Improving a minibinder against the YgjP-like metallopeptidase domain of Kyrpidia, one substitution at a time

Target, the YgjP-like metallopeptidase domain-containing protein from Kyrpidia: MPLIELDGEPLEYTLIYRPNKKRLTLRVGWDGTIRVSAPLGVAIETIEEFLRQKAKWILVKRMEFARLRASVPQKTYSPGDVFHFLGEPYPLQIKETFTGTPGSLRLTEGHFYAEINPSWDAETRRERLSHLFREWYHRAGYHWALHRIAVYGEKLRCFPEKVAIRDQKTRWGSCTSKGAIYLNWRIFMAPPHVVDYVIVHELAHLRHFDHSPRFWELVESALPTYADAKAWLKEYGLTLDL
Starting binder, 64 residues: MSFFEVLAKLIKEFEKDGSSYKFYHKPLDDPDGNIYEVVLEHKGKKYRLRYNYDNFRLLSIYEE

The predicted pose of the binder on its target:
């Protein structure tokens, strides 16, 4: 990854050249990663000048995200630890099993129930439970999204060619030019009205690839209260993690 | 007609009178792991839609 110094701080960034890109664009991810998308043939010197012109904005955003991340308690995966699904809190219960199916996780009757191998050390237990929760959110998120996409796809009169739940570092969802919609597994911790907003946002991209007034009119037509969900994500989105 | 188009039309029909319906799905036990089933239950009838996960092609629909 290329390196640049901004106000005395050396920073790595990802540079991606795209054939149909018309302008340089810049994103700062929630983990502090920097991504530049550039038209083909743009010189590295032009990219570096672009980044230096944006240096204050980049550094402020990175500090803001770092502060928000520091305010979120780390999960210890201990009994009673709380995990959210669709805005609701569910405490974790752990069962050690010698003869059953260790390494399983399910949500039933208001609790997450994990079956673990008692021979796992603390680091292995944490890594295995983290993986089980990620897999659980992928599966539960797909199930939930499938229904919501059917509902809102009808309202918007468009349907995706593909739906998958993904681990995305800079966004809650995405839509490709081939009609694939990817949703961040983390959004399924958020309340249903927020999940619906992300889904409608990506479905609207099947009709309007930019964020023009026509795009937002389409979003509003399906979800008139979308501003509440957008504000919720601005304030709480970075708390959606394990 | 694609899986989503059929699914959405059924849901829209069920919602016309304000009545409730149940929606659930699971993968089928197939060799490639890419055939999924959605079941809708509305007013005592079940509608089973089987589809290909990779391309959302509707494979079958059955009413019970």
């Amino acid at each position: 990854m290329p390196l640049i110094e901004l106000d005395g701080e050396p920073l790595e960034y990802t540079l991606i050249y795209r054939p149909n890109k018309k302008r340089l664009t810049l994103r700062v991810g929630w983990d502090g990663t920097i991504r530049v998308s550039a038209p083909l043939g743009v010189a590295i010197e032009t990219i570096e000048e672009f980044l230096r012109q944006k240096a204050k904005w980049i550094l402020v955003k990175r500090m803001e995200f770092a502060r928000l991340r520091a305010s979120v308690p780390q999960k210890t995966y201990s009994p009673g630890d709380v995990f959210h699904f669709l805005g609701e809190p569910y405490p974790l219960q752990i069962k050690e099993t010698f003869t059953g199916t260790p390494g399983s996780l399910r949500l039933t009757e208001g609790h997450f129930y994990a079956e673990i191998n008692p021979s796992w050390d603390a680091e292995t237990r944490r890594e295995r439970l983290s993986h089980l929760f990620r897999e659980w959110y992928h599966r539960a998120g797909y199930h939930w999204a499938l229904h919501r996409i059917a509902v809102y796809g009808e309202k918007l009169r468009c349907f995706p060619e593909k739906v998958a739940i993904r681990d995305q570092k800079t966004r809650w969802g995405s839509c490709t030019s081939k009609g694939a919609i990817y949703l961040n597994w983390r959004i399924f911790m958020a309340p249903p009205h927020v999940v619906d907003y992300v889904i409608v946002h990506e479905l609207a991209h099947l009709r309007h690839f930019d964020h023009s007034p026509r795009f937002w009119e389409l979003v509003e037509s399906a979800l008139p209260t979308y501003a509440d969900a957008k504000a919720w994500l601005k304030e709480y989105g970075l708390t959606l993690d394990l | 007609m694609s899986f989503f188009e059929v699914l959405a039309k059924l849901i829209k029909e069920f919602e016309k009178d304000g009545s409730s319906y149940k929606f659930y799905h699971k993968p089928l036990d197939d060799p490639d792991g890419n055939i999924y089933e959605v079941v809708l239950e509305h007013k005592g009838k079940k509608y089973r839609l089987r589809y290909n996960y990779d391309n959302f092609r509707l494979l079958s629909i059955y009413e019970e």

Both chains are numbered from 1 along the sequences shown. The site on the target is a helix carrying Y142, H143, L146, H147, I149, A150, V151 and E154, then a loop with R157, F159, P160 and E161, then a strand with K162, V163 and A164. It is a mostly greasy surface with charged residues around it.

The binder meets it with its first helix and a small sheet. From the helix, F3, F4, L7 and A8 press on greasy target residues, with F4 reaching the most of them: L146, I149, A150, F159, P160 and V163. E5 touches F159, and K12 forms a salt bridge with E154. From the sheet and its loops, F23, H25, Y36, Y51 and Y53 gather around the target's Y142, H143 and L146, Y21 hydrogen-bonds to H147, and F56 covers K162 and V163.

The structures and the binding effects here all come from computer models; none has been measured in a laboratory. Each step tries a substitution on the current lead, which changes only when a step improves on it.

What happens when H25, on the first strand, becomes valine (H25V)? It is predicted to bind much more tightly, and becomes the current lead. H25 lay against the target's Y142, H143 and L146. V25 keeps H143 and L146, gives up Y142, and adds a hydrogen bond from its own backbone to H143; the backbone of F23 gains one to H143 too. A likely reason is that a greasy side chain suits L146 better than a polar histidine.

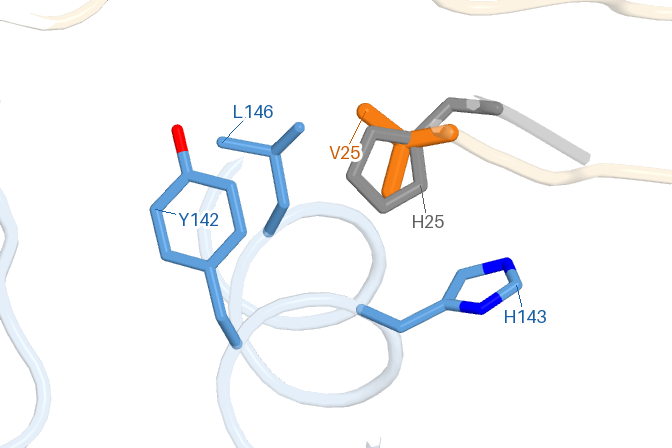
Close-up of H25V, with the old side chain in gray, the new one in orange, and the target's Y142, H143 and L146 in blue. In every panel, a dashed line is a polar contact in that particular model; some don't hold up in repeat predictions, and the text doesn't count them.

Y36, on the second strand, rests on the target's Y142. Can an acid replace it, as in Y36E? The substitution is predicted to be harmless, with no real gain, so the lead stays. E36 only grazes Y142 and H143, and F3 and F23 lose some of their contacts as well. The aromatic contact made by Y36 seems to count for little in the prediction.

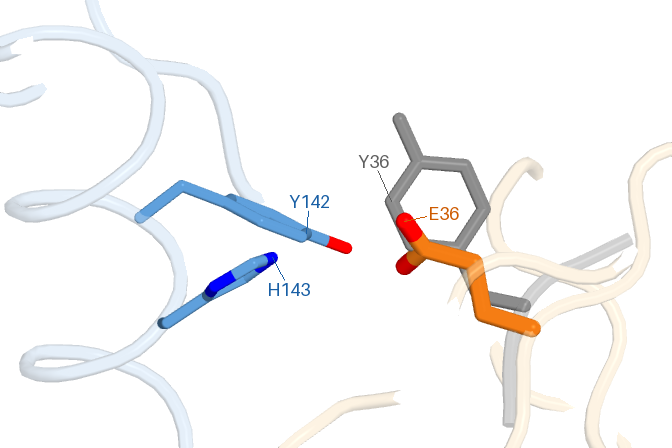
Close-up of Y36E, with the target's Y142 and H143.

Y53 sits in a loop and also lies against the target's Y142. What does Y53E do? It is predicted to be harmful, and the lead is kept. E53 replaces the aromatic contact with a hydrogen bond to Y142, while F23 loses its hold on H143 and Y36 loses Y142. The new hydrogen bond evidently does not make up for the change, but the contacts alone do not say which loss matters.

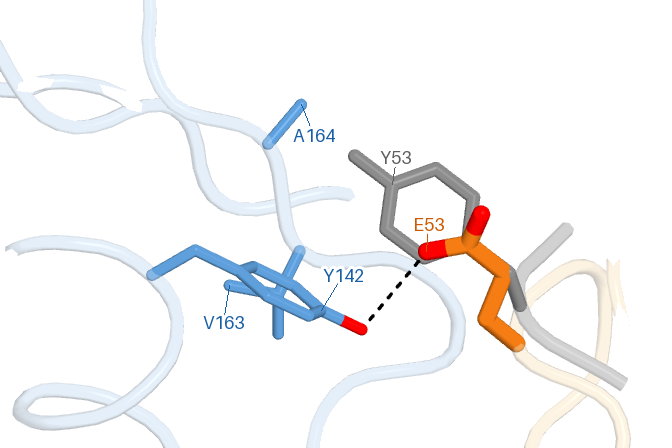
Close-up of Y53E, with the target's Y142, V163 and A164.

Does the opposite charge at the same place, Y53K, fare any differently? Computed binding stays about level, so the lead does not change. K53 hardly meets the target's Y142, and F23 again loses H143, yet this time there is no clear cost. Losing the aromatic ring therefore cannot by itself explain the result for Y53E; the negative charge may be part of it.

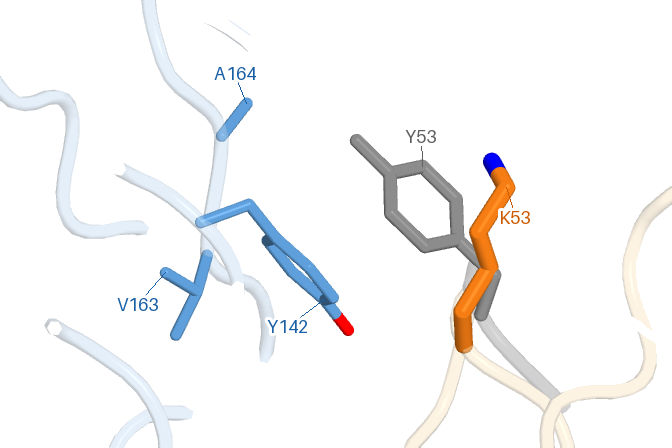
Close-up of Y53K, with the target's Y142, V163 and A164.

F23, on the first strand, touches the target's H143, L146 and H147. Would a smaller greasy residue do, as in F23L? It is predicted to bind more weakly, and the lead stands. L23 keeps only H147, and the backbone hydrogen bond to H143 goes too. Elsewhere, D54 gains a salt bridge with K162 and V25 reaches Y142, but K12 loses some contact with E154. The smaller, non-aromatic side chain probably covers too little of this patch.

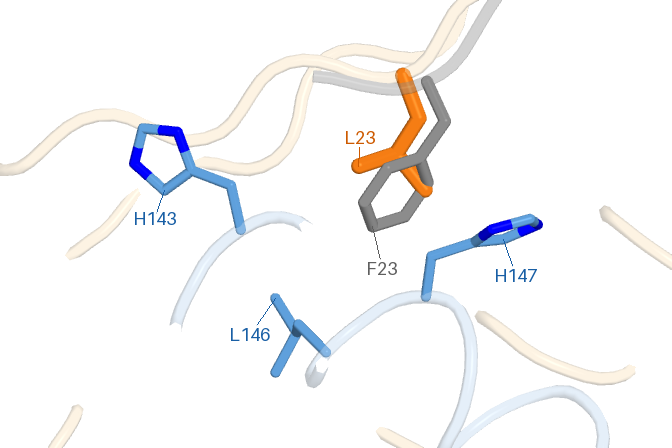
Close-up of F23L, with the target's H143, L146 and H147.

A8, on the helix, touches the target's F159. Is there room for something larger, as in A8L? Computed binding goes down sharply, and the lead is retained. The model no longer places the binder reliably on the target, so there are no new contacts to interpret. Leucine is much bulkier than alanine, and crowding at this point of the helix is a reasonable guess.

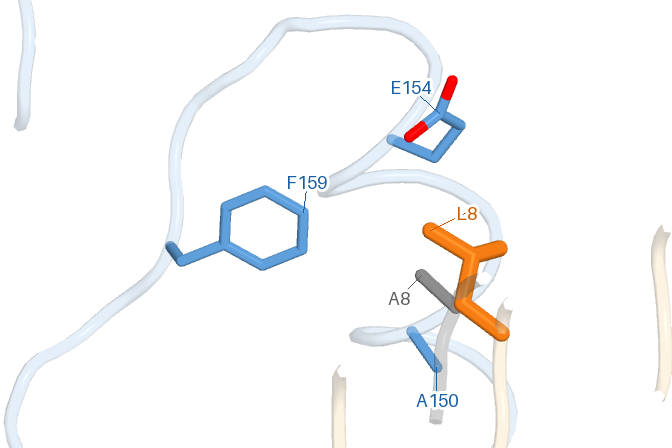
Close-up of A8L, with the target's A150, E154 and F159.

K12, further along the helix, pairs with the target's E154. Does it matter which basic residue does this, as in K12R? The substitution is predicted to make little difference, and the lead remains. R12 keeps the salt bridge with less side-chain contact, while A8 now touches E154. Both residues carry a positive charge, which fits the small effect.

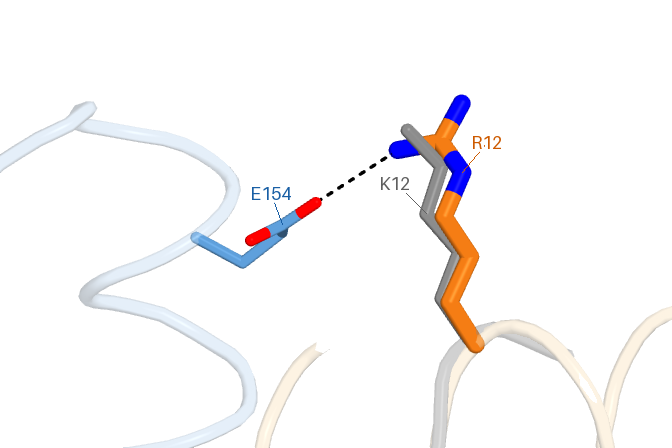
Close-up of K12R, with the target's E154.

What if position 36 takes the shorter acid, Y36D? It too is predicted to be harmless, without being an advance, and the lead holds. D36 has no lasting contact with the target, and F3 and F23 lose contacts much as they do with Y36E. Two different acids give the same answer, so the model appears not to depend on the tyrosine here.

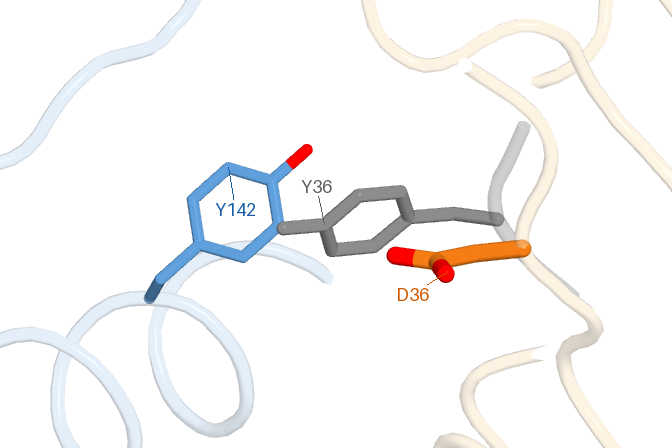
Close-up of Y36D, with the target's Y142.

Position 8 can also be made smaller. What does A8G do? It is predicted to be helpful, and becomes the current lead. G8 gives up F159 and just brushes the target's A150 and E154. Around it, E5 gains a salt bridge with R157 and I11 meets V151, although K9 now sits near R157, a like charge, and F23 loses its backbone hydrogen bond to H143. Less bulk may let the helix settle better against the target.

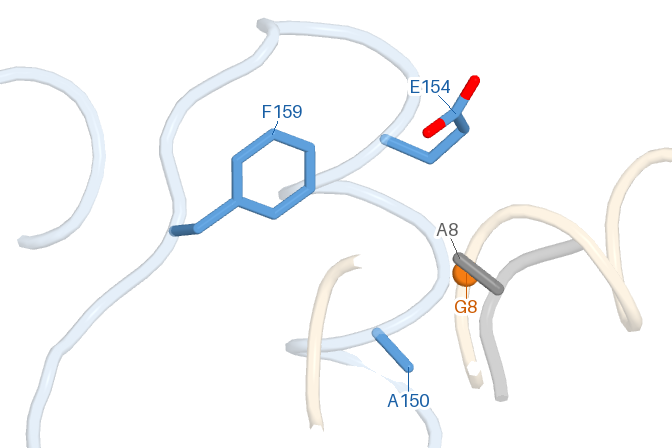
Close-up of A8G, with the target's A150, E154 and F159.

With glycine in place, can position 8 carry a charge, as in G8D? This is predicted to be very harmful, and the lead is unchanged. As with A8L, the model finds no dependable placement, so the contacts cannot be compared. Aspartate and leucine differ in polarity but are both larger than alanine or glycine, so lack of room is the simplest reading.

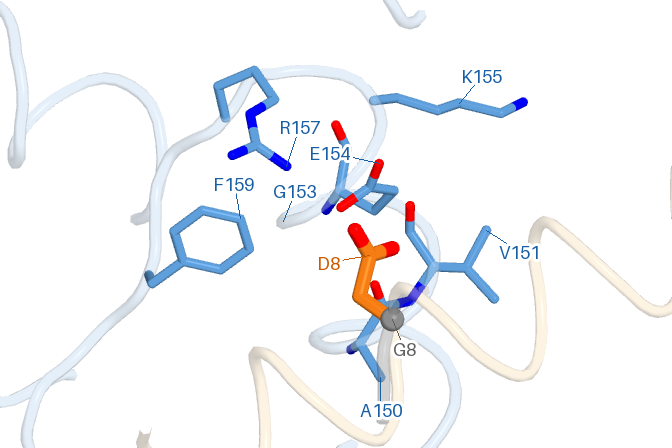
Close-up of G8D, the variant laid onto the earlier design's pose, with the target's A150, V151, G153, E154, K155, R157 and F159.

F4, on the helix, touches the target's L146, I149, A150, P160 and V163. Is a smaller greasy residue better or worse here, as in F4L? It is predicted to bind more tightly, and becomes the current lead. L4 keeps I149, A150 and P160. In exchange for the lost contacts, V25 reaches Y142, D54 forms a salt bridge with K162, F56 touches E161, and K9 is no longer close to R157. I11 loses V151, and F56 loses Y142. Leucine stays greasy while taking less space, which may allow these shifts.

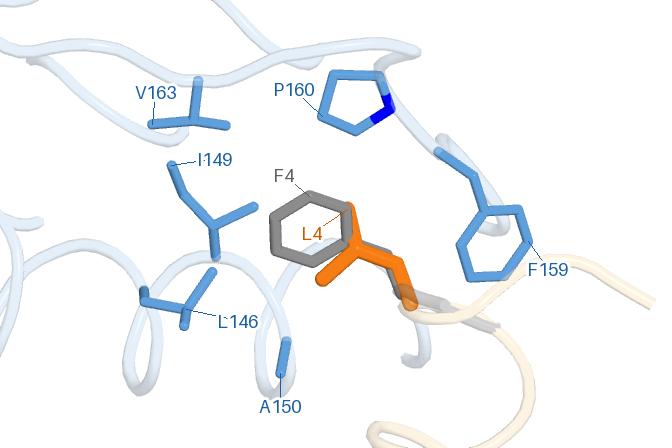
Close-up of F4L, with the target's L146, I149, A150, F159, P160 and V163.

Y51, on the third strand, hydrogen-bonds to the target's Y142 and touches L146. How much does its hydroxyl matter, as tested by Y51F? A great deal, it seems: computed binding drops steeply, and the lead stays. F51 still touches L146, but it has no hydroxyl, and the hydrogen bond is gone. F23 loses H143, V25 loses Y142 and D54 loses K162, while I11 regains V151. The missing hydrogen bond is the likeliest root of the loss.

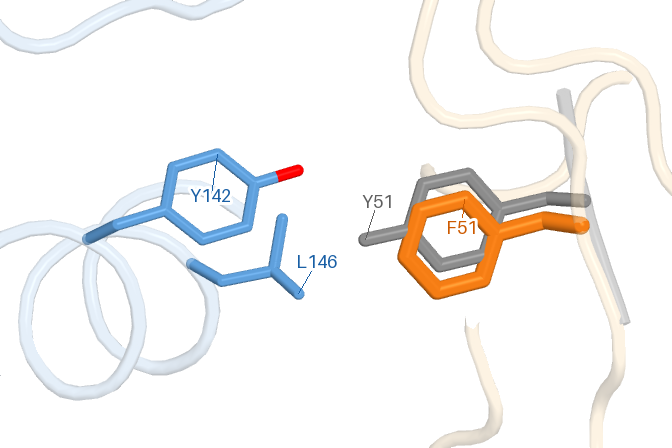
Close-up of Y51F, with the target's Y142 and L146.

N55, in the loop, only brushes the target's E161. Does N55T change anything? Not noticeably: it is predicted to bind about as tightly as before, and the lead is kept. T55 brushes E161 in the same way. F23 loses H143, F56 loses L146, and K9 moves close to R157 again. A small, uncharged residue replaces another at the edge of the contact, so a small effect is unsurprising.

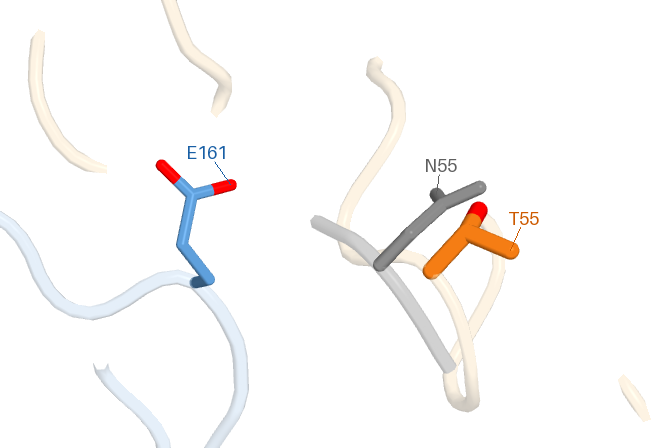
Close-up of N55T, with the target's E161.

F56, in the same loop, covers the target's L146, E161, K162 and V163. Can valine do the job, as in F56V? It is predicted to be harmful, and the lead does not move. V56 keeps E161 and K162 but loses L146 and V163. L4, Y21 and F23 each lose a contact, while I11 gains V151. Valine is probably too small to span this patch.

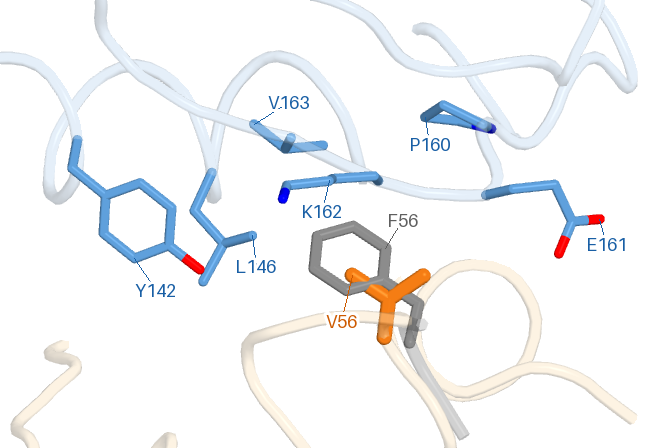
Close-up of F56V, with the target's Y142, L146, P160, E161, K162 and V163.

E5, on the helix, holds a salt bridge with the target's R157 and touches F159. What does reversing its charge do, as in E5K? The prediction barely shifts, and the lead stays. K5 keeps F159 but loses the salt bridge. Two positive charges would be expected to suit each other poorly, so the contacts do not explain why there is no clear cost.

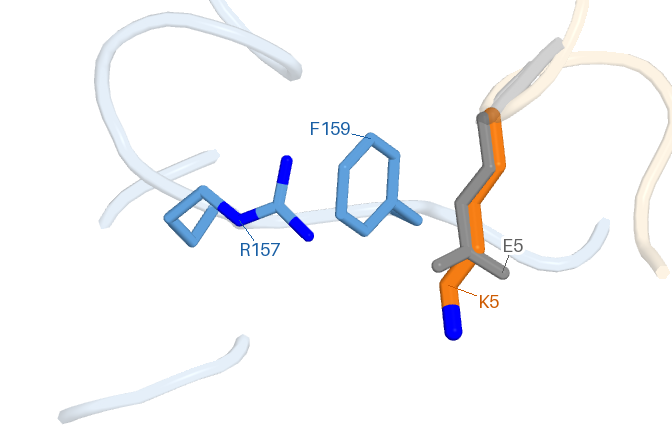
Close-up of E5K, with the target's R157 and F159.

E63, on the fourth strand, has no lasting contact with the target. Does a greasy residue there, E63I, find one? It does not, and the substitution is predicted to be neutral, so the lead remains. I63 is equally out of reach, which fits the lack of effect.

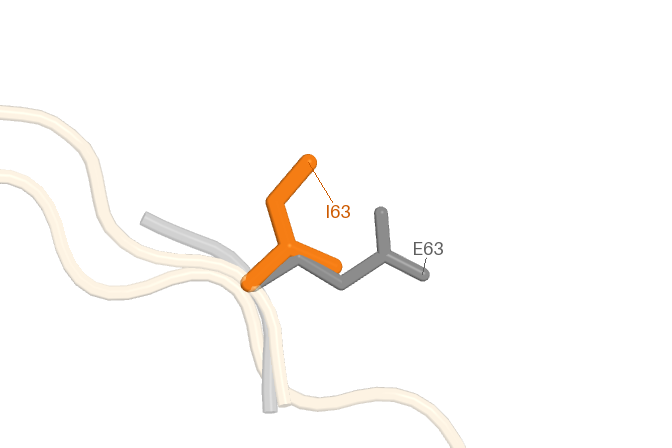
Close-up of E63I, where no target residue is close enough to be drawn.

Finally, can K12 become histidine, K12H? Computed binding holds roughly steady, and the lead is unchanged. H12 still touches the target's E154 but no longer forms the salt bridge. Since K12R kept that bridge and also scored no differently, the bridge itself seems to add little to the prediction.

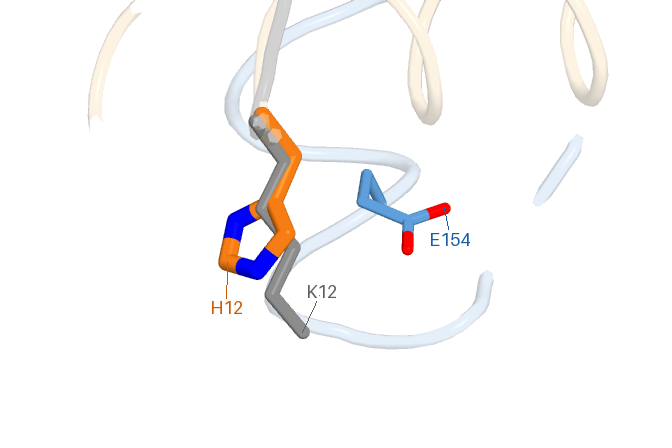
Close-up of K12H, with the target's E154.

The best design overall is therefore the start with H25V + A8G + F4L, predicted to bind much more tightly than the starting binder.

Final binder: MSFLEVLGKLIKEFEKDGSSYKFYVKPLDDPDGNIYEVVLEHKGKKYRLRYNYDNFRLLSIYEE

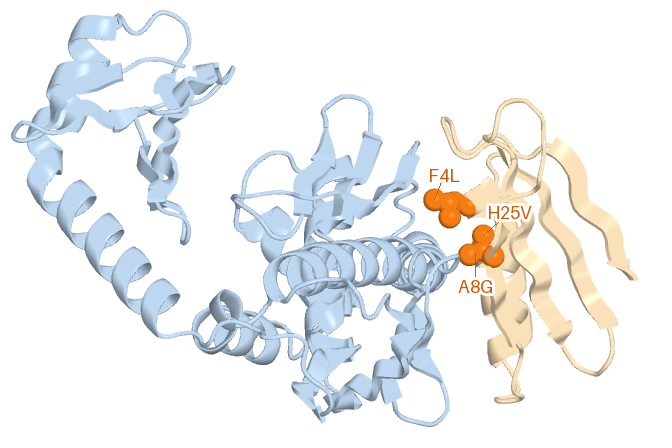
The whole final complex, with the target in pale blue, the binder in pale orange, and the side chains that differ from the start as orange spheres.

What does this target want from a binder? Around its Y142, H143 and L146, the predictions favor a tyrosine at position 51 that keeps its hydroxyl, a broad aromatic at 23, and valine rather than histidine at 25. Over L146, E161, K162 and V163, they favor phenylalanine at 56, with valine falling short.

On the helix, they favor a greasy side chain of moderate size at position 4, where leucine does better than phenylalanine against I149, A150 and P160. At position 8 they favor the smallest residue: glycine beats alanine, while leucine and aspartate are both heavily penalized. F3, L7 and Y21 also touch the target in the final model, but none was varied, so their importance is untested.

Other places are more forgiving. Position 12 accepts lysine, arginine or histidine beside E154, position 5 accepts either charge near R157, and position 36 accepts an acid in place of tyrosine. Position 53 tolerates lysine but not glutamate, so a negative charge there is best avoided. The single changes tried at 55 and 63 have no clear effect.

Overall, the predictions favor close-fitting greasy and aromatic contacts plus the Y51 hydrogen bond to Y142. They disfavor bulk at position 8 and trimming the aromatics at 23 and 56. Contact counting alone is a poor guide: F4L gives up direct contacts and still improves the prediction, while Y53E gains a hydrogen bond and loses ground.